Student: A phenylalanine sits among the leucines and lysines at this site on the putative acyl-CoA-binding protein of Schizosaccharomyces pombe. The target sequence is: MSSTFEQAAADVKELKETPNSDELLKLYALFKQATVGDNNTEKPGLLDLKGKFKWNAWEELKGKSKEDAASEYISFVDELKTKYGMK

The starting antibody Fv is: VH: QVQLVQSGAEVKKPGSSVKVSCKASGYTYTDSYTSWVRQAPGQGLEYLGIINIDDGETNYNEKFKGRVTITADKSTSTAYMELSSLRSEDTAVYYCARLQYDLRKPHTLNFVWGQGTMVTVSS VL: DVVMTQSPLSLPVTLGQPASISCRSSQSVLQIFGISLLYWFQQRPGQSPRRLIYEGTKRASGVPDRFSGSGSGTDFTLKISRVEAEDVGVYYCMQIHIQYLTFGQGTKLEIK

Folding the sequences together gives this model.
């Protein structure tokens, strides 16, 4: 995993404001695809809503390489840094 | 933006069954649930169960498991609750409540109530 | 099973005075990226419940700003800054758990 990816992950913690729920979900999914690859987990249970949002977001990235997911993660964090500013 | 319309009031004898419908109209999402909740006169809200409209998976309050059956017809956006072996204690207003959202957008999570269906069980 | 406990169960209030209703969960209320799966409903006499507060703190459309929700984890509060006659009714908290919904017992607000 590149040092630029690791730096982006650290930088997201230093945003002046917490990203909204849609942005946090996207960060989660790209991070999982970059670090694990394709979703290899079972669908969450009946009313496990948090699990369902996370599972679906990761599943939609199926087929994206770890390298491409990492690049998209870095780009998205850069967008968030512009939108929210750094501490 | 979603509205829930329930079937009309019912008067039933002990030992019989009742089936209440709950039709959703307006904007609906691809992942949604209908829960059934009842309220006996002067009492609080009592959860009966829930169904995922898309895949039919259910959960029932253990108190009612064996007497309650919740089903859905995805093509008509209608959920049903059937309660069997009715007793006078089952006299209540029966509500459906719908939980829906876009799986990509957590902020769209929405919870809406139906108008209620009075079910009276008397000899 | 998760238990929701409301306090008080009966709340007589003088018109124009504040009211406060507590809801405590036996387990931490689940969150989705900062969105608490906790709701407050108002049920006026003879009506179905209506959503007052969603996601723990956000007022539903059409709800006056004298209503506010606060709290996190296991402890949540509904406040009415200045009670009006139309506020008479029963107030319920509810959470969405991973397999079911759980309701508080209700708090009956009356004008004394």
């Amino acid at each position: 995993m590149s040092s630029t990816f690791e730096q982006a992950a650290a930088d997201v913690k230093e945003l002046k404001e917490t990203p909204n729920s849609d942005e946090l979900l996207k960060l989660y999914a790209l991070f999982k695809q970059a670090t694990v690859g394709d979703n290899n987990t079972e669908k969450p249970g009946l009313l496990d809503l948090k699990g369902k949002f996370k599972w679906n977001a990761w599943e939609e990235l199926k087929g994206k390489s770890k390298e491409d997911a990492a690049s998209e993660y870095i780009s998205f964090v850069d967008e968030l840094k512009t939108k929210y500013g750094m501490k | 933006q979603v509205q829930l319309v329930q079937s009309g009031a019912e008067v039933k004898k002990p030992g019989s069954s009742v089936k209440v419908s709950c039709k959703a109209s307006g904007y609906t999402y691809t992942d949604s649930y209908t829960s059934w909740v009842r309220q006996a006169p002067g009492q609080g809200l009592e959860y009966l169960g829930i169904i995922n409209i898309d895949d039919g998976e259910t959960n029932y309050n253990e108190k009612f498991k064996g007497r309650v059956t919740i089903t859905a017809d995805k093509s008509t956006s209608t959920a049903y609750m059937e309660l069997s072996s009715l007793r006078s204690e089952d006299t209540a207003v029966y509500y459906c409540a719908r939980l829906q959202y876009d799986l990509r957008k957590p902020h769209t999570l929405n919870f809406v109530w139906g108008q209620g269906t009075m079910v009276t069980v008397s000899s | 099973d998760v238990v929701m406990t409301q306090s008080p169960l009966s709340l007589p209030v003088t018109l124009g005075q504040p009211a406060s209703i507590s809801c405590r969960s036996s387990q931490s209320v689940l969150q989705i990226f900062g969105i608490s799966l906790l709701y407050w409903f108002q049920q006026r006499p003879g009506q179905s419940p209506r959503r007052l507060i969603y996601e723990g703190t956000k007022r539903a459309s059409g709800v006056p700003d004298r209503f506010s929700g606060s709290g996190s984890g296991t402890d949540f509060t509904l406040k009415i800054s200045r009670v009006e006659a139309e506020d008479v009714g029963v107030y319920y908290c509810m959470q969405i758990h991973i397999q079911y919904l759980t309701f508080g017992q209700g708090t009956k607000l009356e004008i004394k």

How does it meet that ring?

Tutor: The ring, Phe53, touches H:Tyr101, H:Pro106 and L:Ile32. H: and L: mark the binder's heavy and light chains, target residues have no prefix, and numbering is sequential along each chain. The structures and binding outcomes are all predictions, with no measurements behind them.

Student: What does H:Leu103Gln do in CDR-H3?

Tutor: Predicted affinity rises, and this candidate becomes the running best. Leucine rests against Lys52 and Asn56, whereas glutamine hydrogen-bonds to Asn56 and Glu60. An amide seems to suit this polar patch, even though H:Tyr33 loses its hydrogen bond to Lys52.

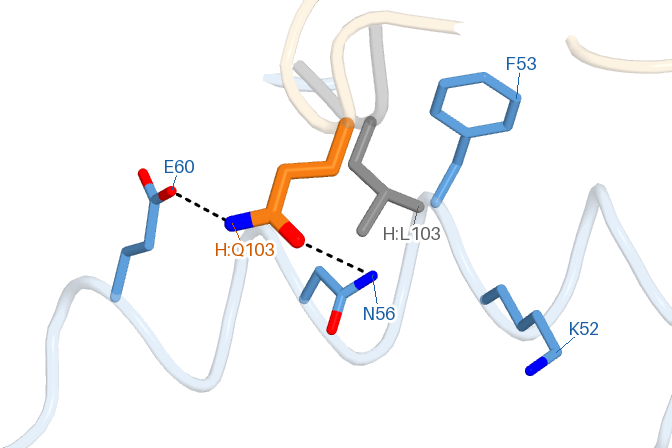
H:Leu103Gln, with the old side chain gray, the new one orange, and target residues Lys52, Phe53, Asn56 and Glu60 blue. In every panel, a dashed line is a polar contact in that particular model; the text goes by what most predictions agree on, which may be fewer bonds.

Student: And H:His107Ser, in the same loop?

Tutor: The modelled interface improves, so serine is carried forward. Histidine already hydrogen-bonds to Asp22, but serine does so through both side chain and backbone. Its small size may let the loop approach the carboxylate more closely.

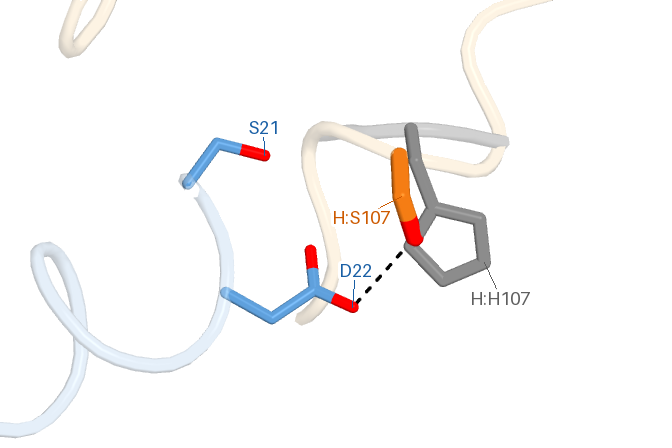
H:His107Ser beside Ser21 and Asp22.

Student: What about H:Asn52Leu in CDR-H2?

Tutor: Predicted affinity is about the same, and the running best stands. Both side chains only graze Leu46 and Lys52, so their polarity probably matters little.

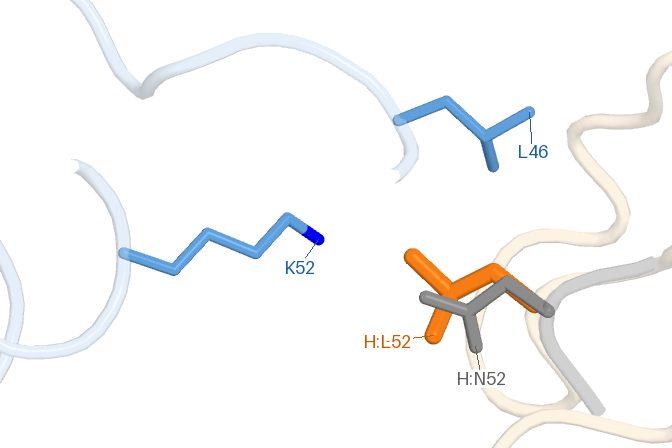
H:Asn52Leu with Leu46 and Lys52.

Student: What happens with the charge reversal H:Glu57Lys?

Tutor: Expected binding hardly changes, and the replacement is not kept. This CDR-H2 glutamate lies against Leu46 without a charged partner, which may explain why a lysine that merely brushes Leu46 is tolerated.

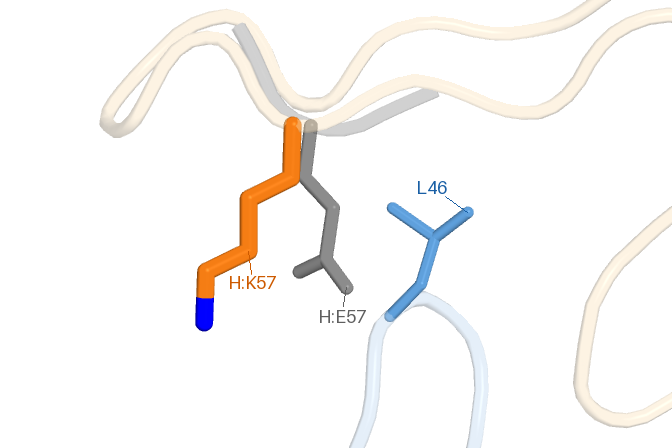
H:Glu57Lys near Leu46.

Student: How does L:Phe33Tyr fare in CDR-L1?

Tutor: It is predicted to bind about as tightly, so phenylalanine stays. Both rings contact Ser21, Leu24 and Leu25. Tyrosine gives up Tyr28 and Lys54, perhaps offset by gains elsewhere, including a backbone hydrogen bond between L:Ile98 and Asp48.

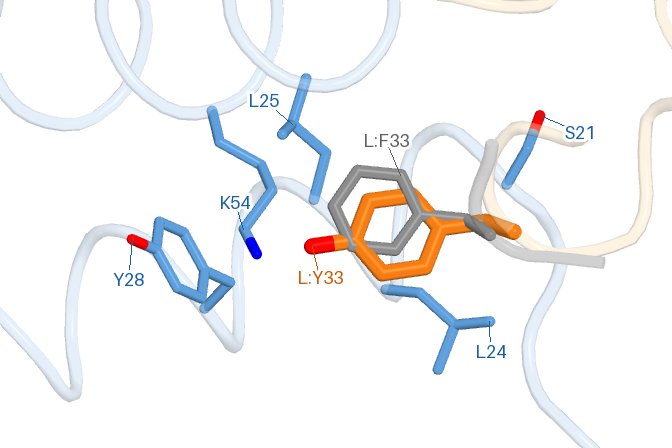
L:Phe33Tyr among Ser21, Leu24, Leu25, Tyr28 and Lys54.

Student: And H:Pro106Arg in CDR-H3?

Tutor: Predicted affinity falls sharply, and the candidate is dropped. Proline nestles against Ser21, Asp22, Leu25 and Phe53. With arginine the complex cannot be placed reliably, so its contacts are unknown, but a long, charged side chain plausibly fits this partly hydrophobic spot poorly.

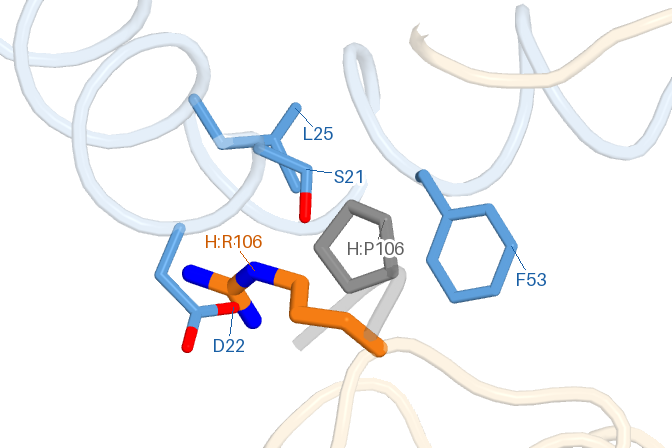
H:Pro106Arg with Ser21, Asp22, Leu25 and Phe53.

Student: What comes of H:Tyr33Leu in CDR-H1?

Tutor: This is expected to be a weaker binder, so tyrosine remains. Its ring covers Leu46, Leu47 and Leu49, and it hydrogen-bonds to Lys52 and the Leu46 backbone. Leucine, shorter and without a hydroxyl, reaches only Leu46. New contacts by other binder residues apparently fail to compensate.

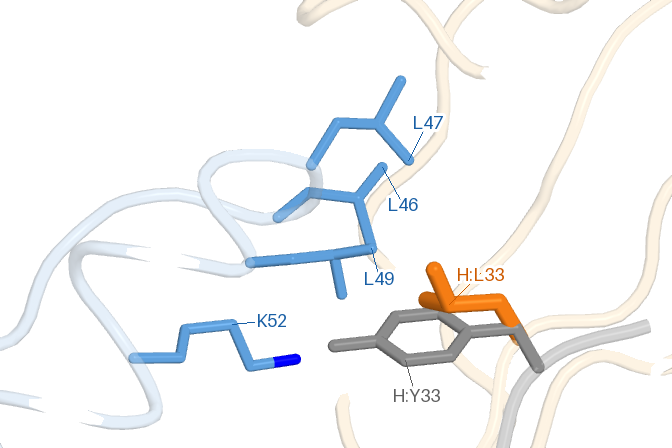
H:Tyr33Leu with Leu46, Leu47, Leu49 and Lys52.

Student: What about the combination H:Glu57Lys/H:Pro106Ile/L:Ile98Glu?

Tutor: It is predicted to bind more tightly, and all three replacements enter the running best. H:Ile106 keeps proline's contacts with Ser21, Leu25 and Phe53 and adds a backbone hydrogen bond to Asp22, for which proline lacks the NH. H:Lys57 has no lasting contact, and L:Glu98 in CDR-L3 loses isoleucine's backbone bond to Leu47 and its contact with Asp48.

Elsewhere, L:Glu55 gains a hydrogen bond to Ser21, and H:Leu109 and L:Leu30 meet Leu49, while H:Tyr33 loses Leu49 and its bond to Leu46. The new bond to Asp22 is an appealing explanation, but no single replacement can take the credit. Only H:Glu57Lys has appeared alone, and there it is neutral.

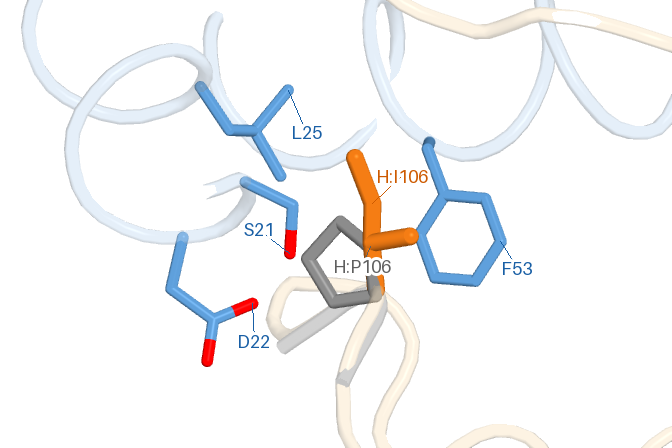
H:Pro106Ile with Ser21, Asp22, Leu25 and Phe53.

Student: And H:Lys105Arg/H:Ile106Leu/L:Ile32Gln?

Tutor: The modelled interface deteriorates severely, and none is kept. In the running best, H:Lys105 touches Asp22, H:Ile106 lies against Leu25 and Phe53, and L:Ile32 in CDR-L1 meets Lys50 and Phe53. The candidate has no dependable bound arrangement. Changing both shape and polarity around Phe53 may be responsible, but the effects cannot be separated.

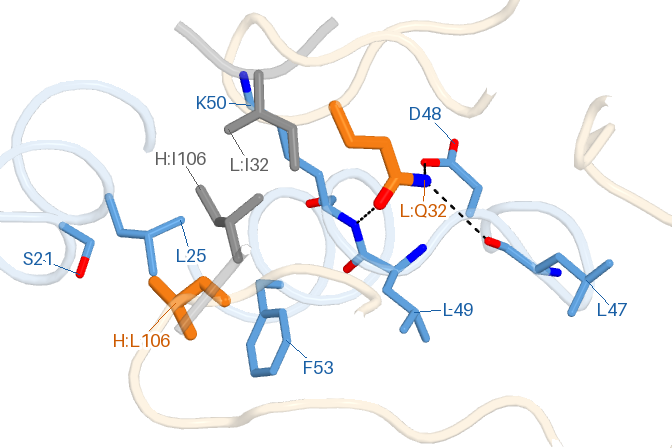
L:Ile32Gln and H:Ile106Leu near Leu25, Leu49, Lys50 and Phe53, with the old binder laid onto the new pose.

Student: What does L:Glu55His do in CDR-L2?

Tutor: It is predicted to diminish binding, so glutamate stays. The carboxylate accepts a hydrogen bond from Ser21, while histidine finds no stable partner, perhaps lacking the reach or geometry.

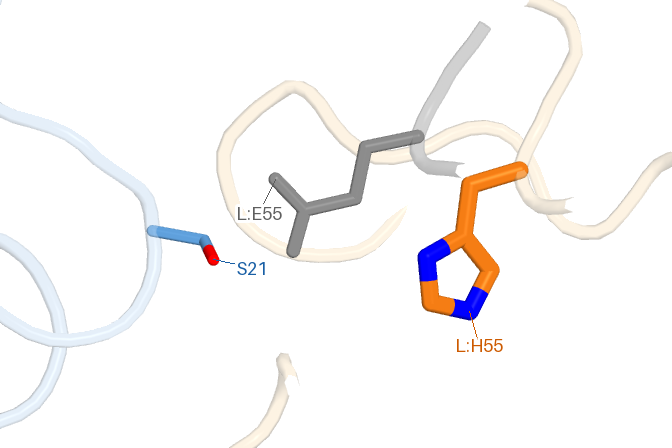
L:Glu55His near Ser21.

Student: How about H:Ser107Gly?

Tutor: This is expected to be a much weaker binder, and serine is retained. Glycine loses both the side-chain and backbone hydrogen bonds to Asp22, and H:Lys105 slips off that residue too. Besides removing the hydroxyl, glycine may loosen the loop.

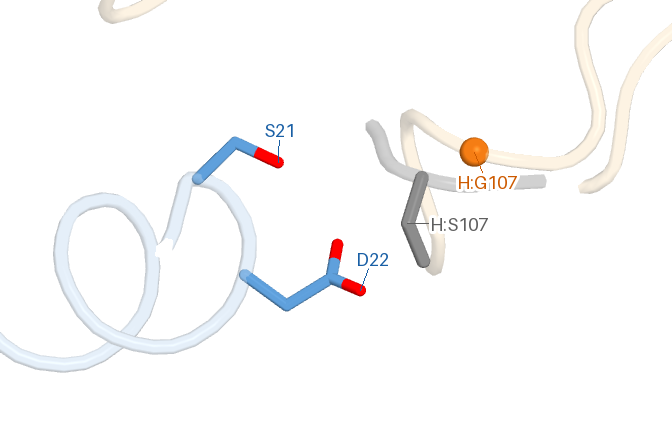
H:Ser107Gly beside Ser21 and Asp22.

Student: What happens with L:Gln99Glu in CDR-L3?

Tutor: Predicted affinity falls, leaving the running best unchanged. Glutamine hydrogen-bonds to the Leu46 backbone and leans on Leu47. Glutamate touches both leucines and gains a salt bridge with Lys52, but cannot donate that hydrogen bond. The salt bridge from H:Arg104 to Glu60 also goes, and these losses seem to outweigh the gain.

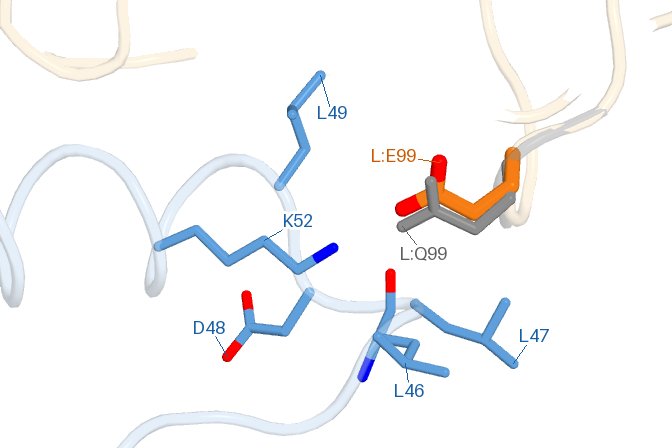
L:Gln99Glu with Leu46, Leu47, Asp48, Leu49 and Lys52.

Student: And L:Gln99Lys?

Tutor: It is predicted to bind more weakly, so glutamine remains. Lysine only skims Leu46 and Leu47. Both charged replacements lose the bond to the Leu46 backbone, suggesting that the neutral amide is what suits this position.

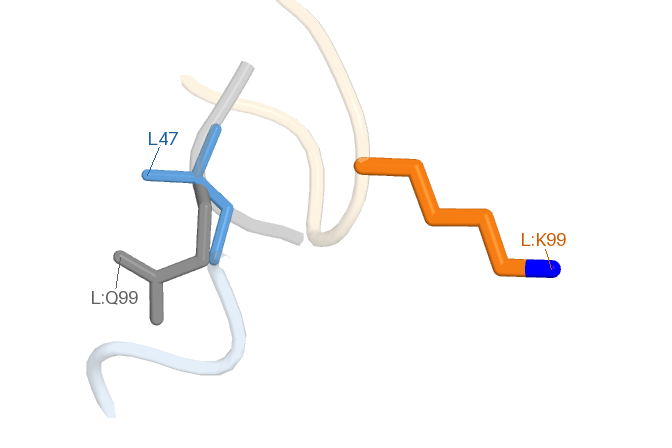
L:Gln99Lys near Leu47, with the old binder laid onto the new pose.

Student: What about L:Glu98Phe next door?

Tutor: The modelled interface deteriorates, and glutamate stays. Either residue scarcely reaches Leu47, so local contacts do not explain this. The cost may be indirect, since H:Leu109 leaves Leu49 and Phe53, and L:Leu30 leaves Leu49.

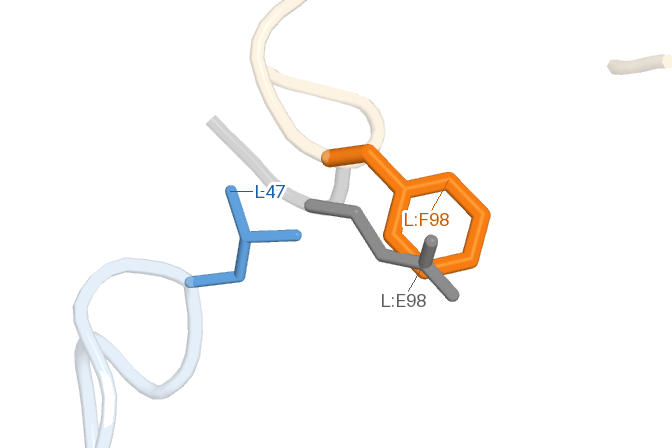
L:Glu98Phe near Leu47.

Student: How does H:Asp31Gln fare in CDR-H1?

Tutor: Predicted affinity falls steeply, and aspartate is kept. Its salt bridge with Lys52 gives way to a glancing contact from neutral glutamine, so the charge probably matters. Some hydrophobic contacts with Leu49 and Phe53 disappear as well.

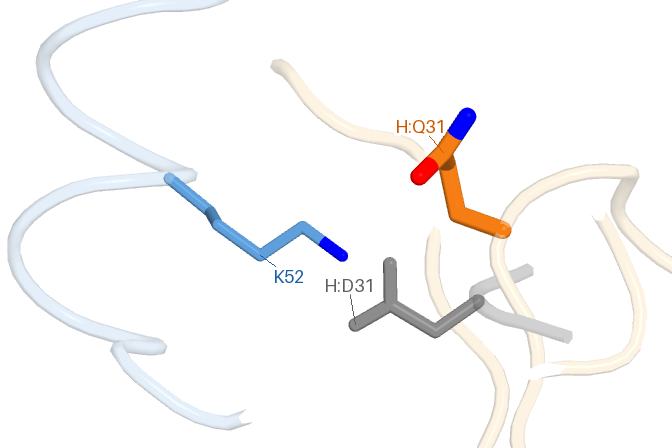
H:Asp31Gln near Lys52, with the old binder laid onto the new pose.

Student: And L:Glu55Leu?

Tutor: This candidate is expected to be a weaker binder and is set aside. Leucine's side chain cannot hydrogen-bond and makes no consistent target contact. Like histidine, it forfeits the bond to Ser21, which supports a role for that interaction.

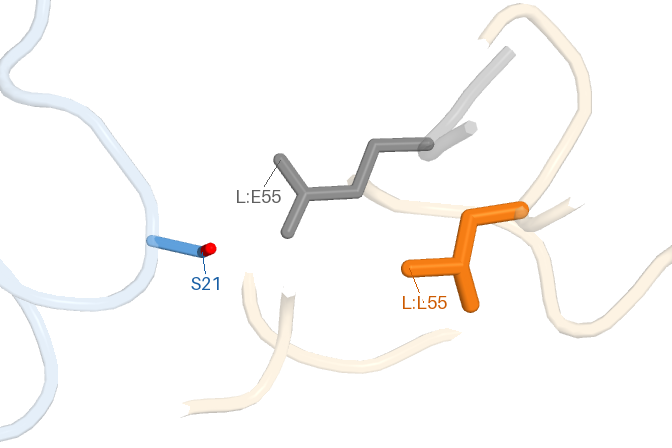
L:Glu55Leu near Ser21.

Student: What comes of H:Tyr101Phe/H:Gln103Leu/H:Ile106Pro, all in CDR-H3?

Tutor: Predicted affinity falls slightly, so the running best holds. Phenylalanine keeps tyrosine's contacts with Leu49 and Phe53. Leucine touches Lys52, Phe53 and Asn56 but loses the hydrogen bond to Asn56, and proline loses the backbone bond to Asp22. Nonpolar contact may partly make up for those bonds, though each replacement's share is unclear.

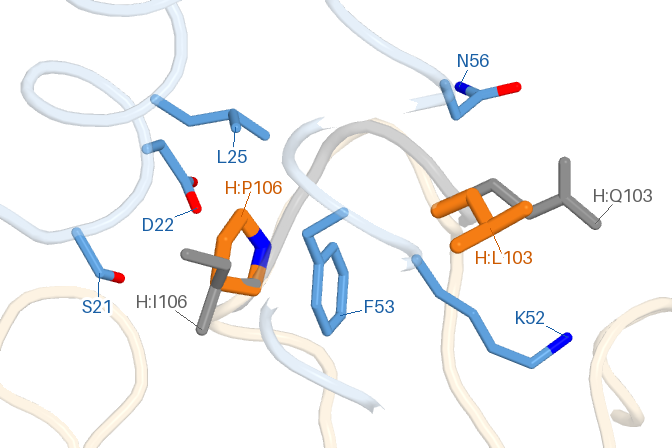
H:Ile106Pro and H:Gln103Leu with Asp22, Leu25, Lys52, Phe53 and Asn56.

Student: And H:Tyr101Phe alone?

Tutor: It is predicted to diminish binding, and tyrosine stays. Both rings lie against Leu49 and Phe53, so direct contacts offer no explanation. Losses elsewhere, including the salt bridge from H:Asp31 to Lys52, may contribute. The predicted cost is plainer than in the combination, a hint that a replacement's effect depends on its neighbours.

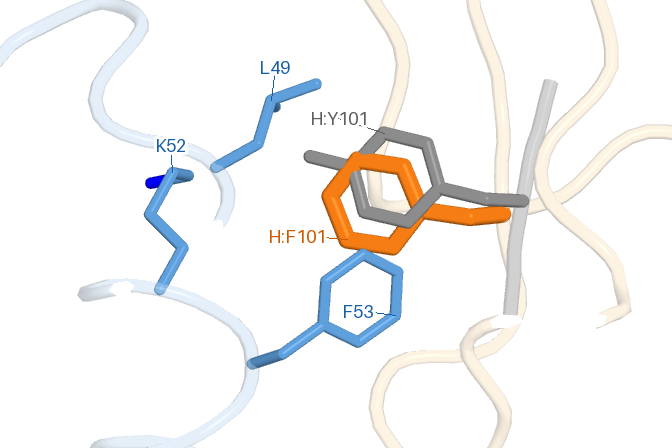
H:Tyr101Phe with Leu49, Lys52 and Phe53.

Student: Which design comes out best overall?

Tutor: The one carrying H:Glu57Lys/H:Leu103Gln/H:Pro106Ile/H:His107Ser/L:Ile98Glu. It is predicted to bind far more tightly than the start, and its interface is modelled with confidence. Its sequence is: VH: QVQLVQSGAEVKKPGSSVKVSCKASGYTYTDSYTSWVRQAPGQGLEYLGIINIDDGKTNYNEKFKGRVTITADKSTSTAYMELSSLRSEDTAVYYCARLQYDQRKISTLNFVWGQGTMVTVSS VL: DVVMTQSPLSLPVTLGQPASISCRSSQSVLQIFGISLLYWFQQRPGQSPRRLIYEGTKRASGVPDRFSGSGSGTDFTLKISRVEAEDVGVYYCMQIHEQYLTFGQGTKLEIK

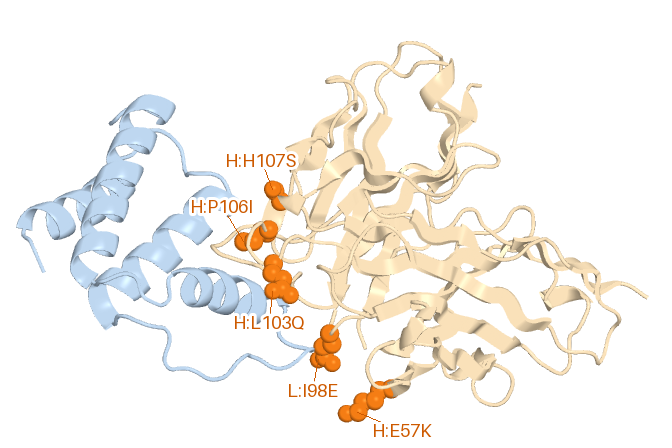
The whole final complex, with the target pale blue, the binder pale orange, and side chains that differ from the start as orange spheres.

Student: So what does this target want from a binder?

Tutor: The predictions favor a hydrophobic centre surrounded by well-matched polar partners. H:Tyr101, H:Ile106, H:Leu109, L:Leu30, L:Ile32 and L:Phe33 together cover Leu25, Leu49 and Phe53, while H:Tyr33 meets Leu46. At H:106, isoleucine or proline fits.

Around that centre, they favor aspartate at H:31 for Lys52, serine's small hydroxyl at H:107 for Asp22, and glutamate at L:55 for Ser21. Neutral amides suit H:103, facing Asn56, and L:99, facing the Leu46 backbone. H:52, H:57 and L:33 tolerate the replacements tried.

They argue most strongly against arginine at H:106, glycine at H:107, glutamine at H:31, and the combination H:Lys105Arg/H:Ile106Leu/L:Ile32Gln. They also disfavor trimming the tyrosines at H:33 and H:101, giving up the Ser21 bond at L:55, putting phenylalanine at L:98, or placing either charge at L:99.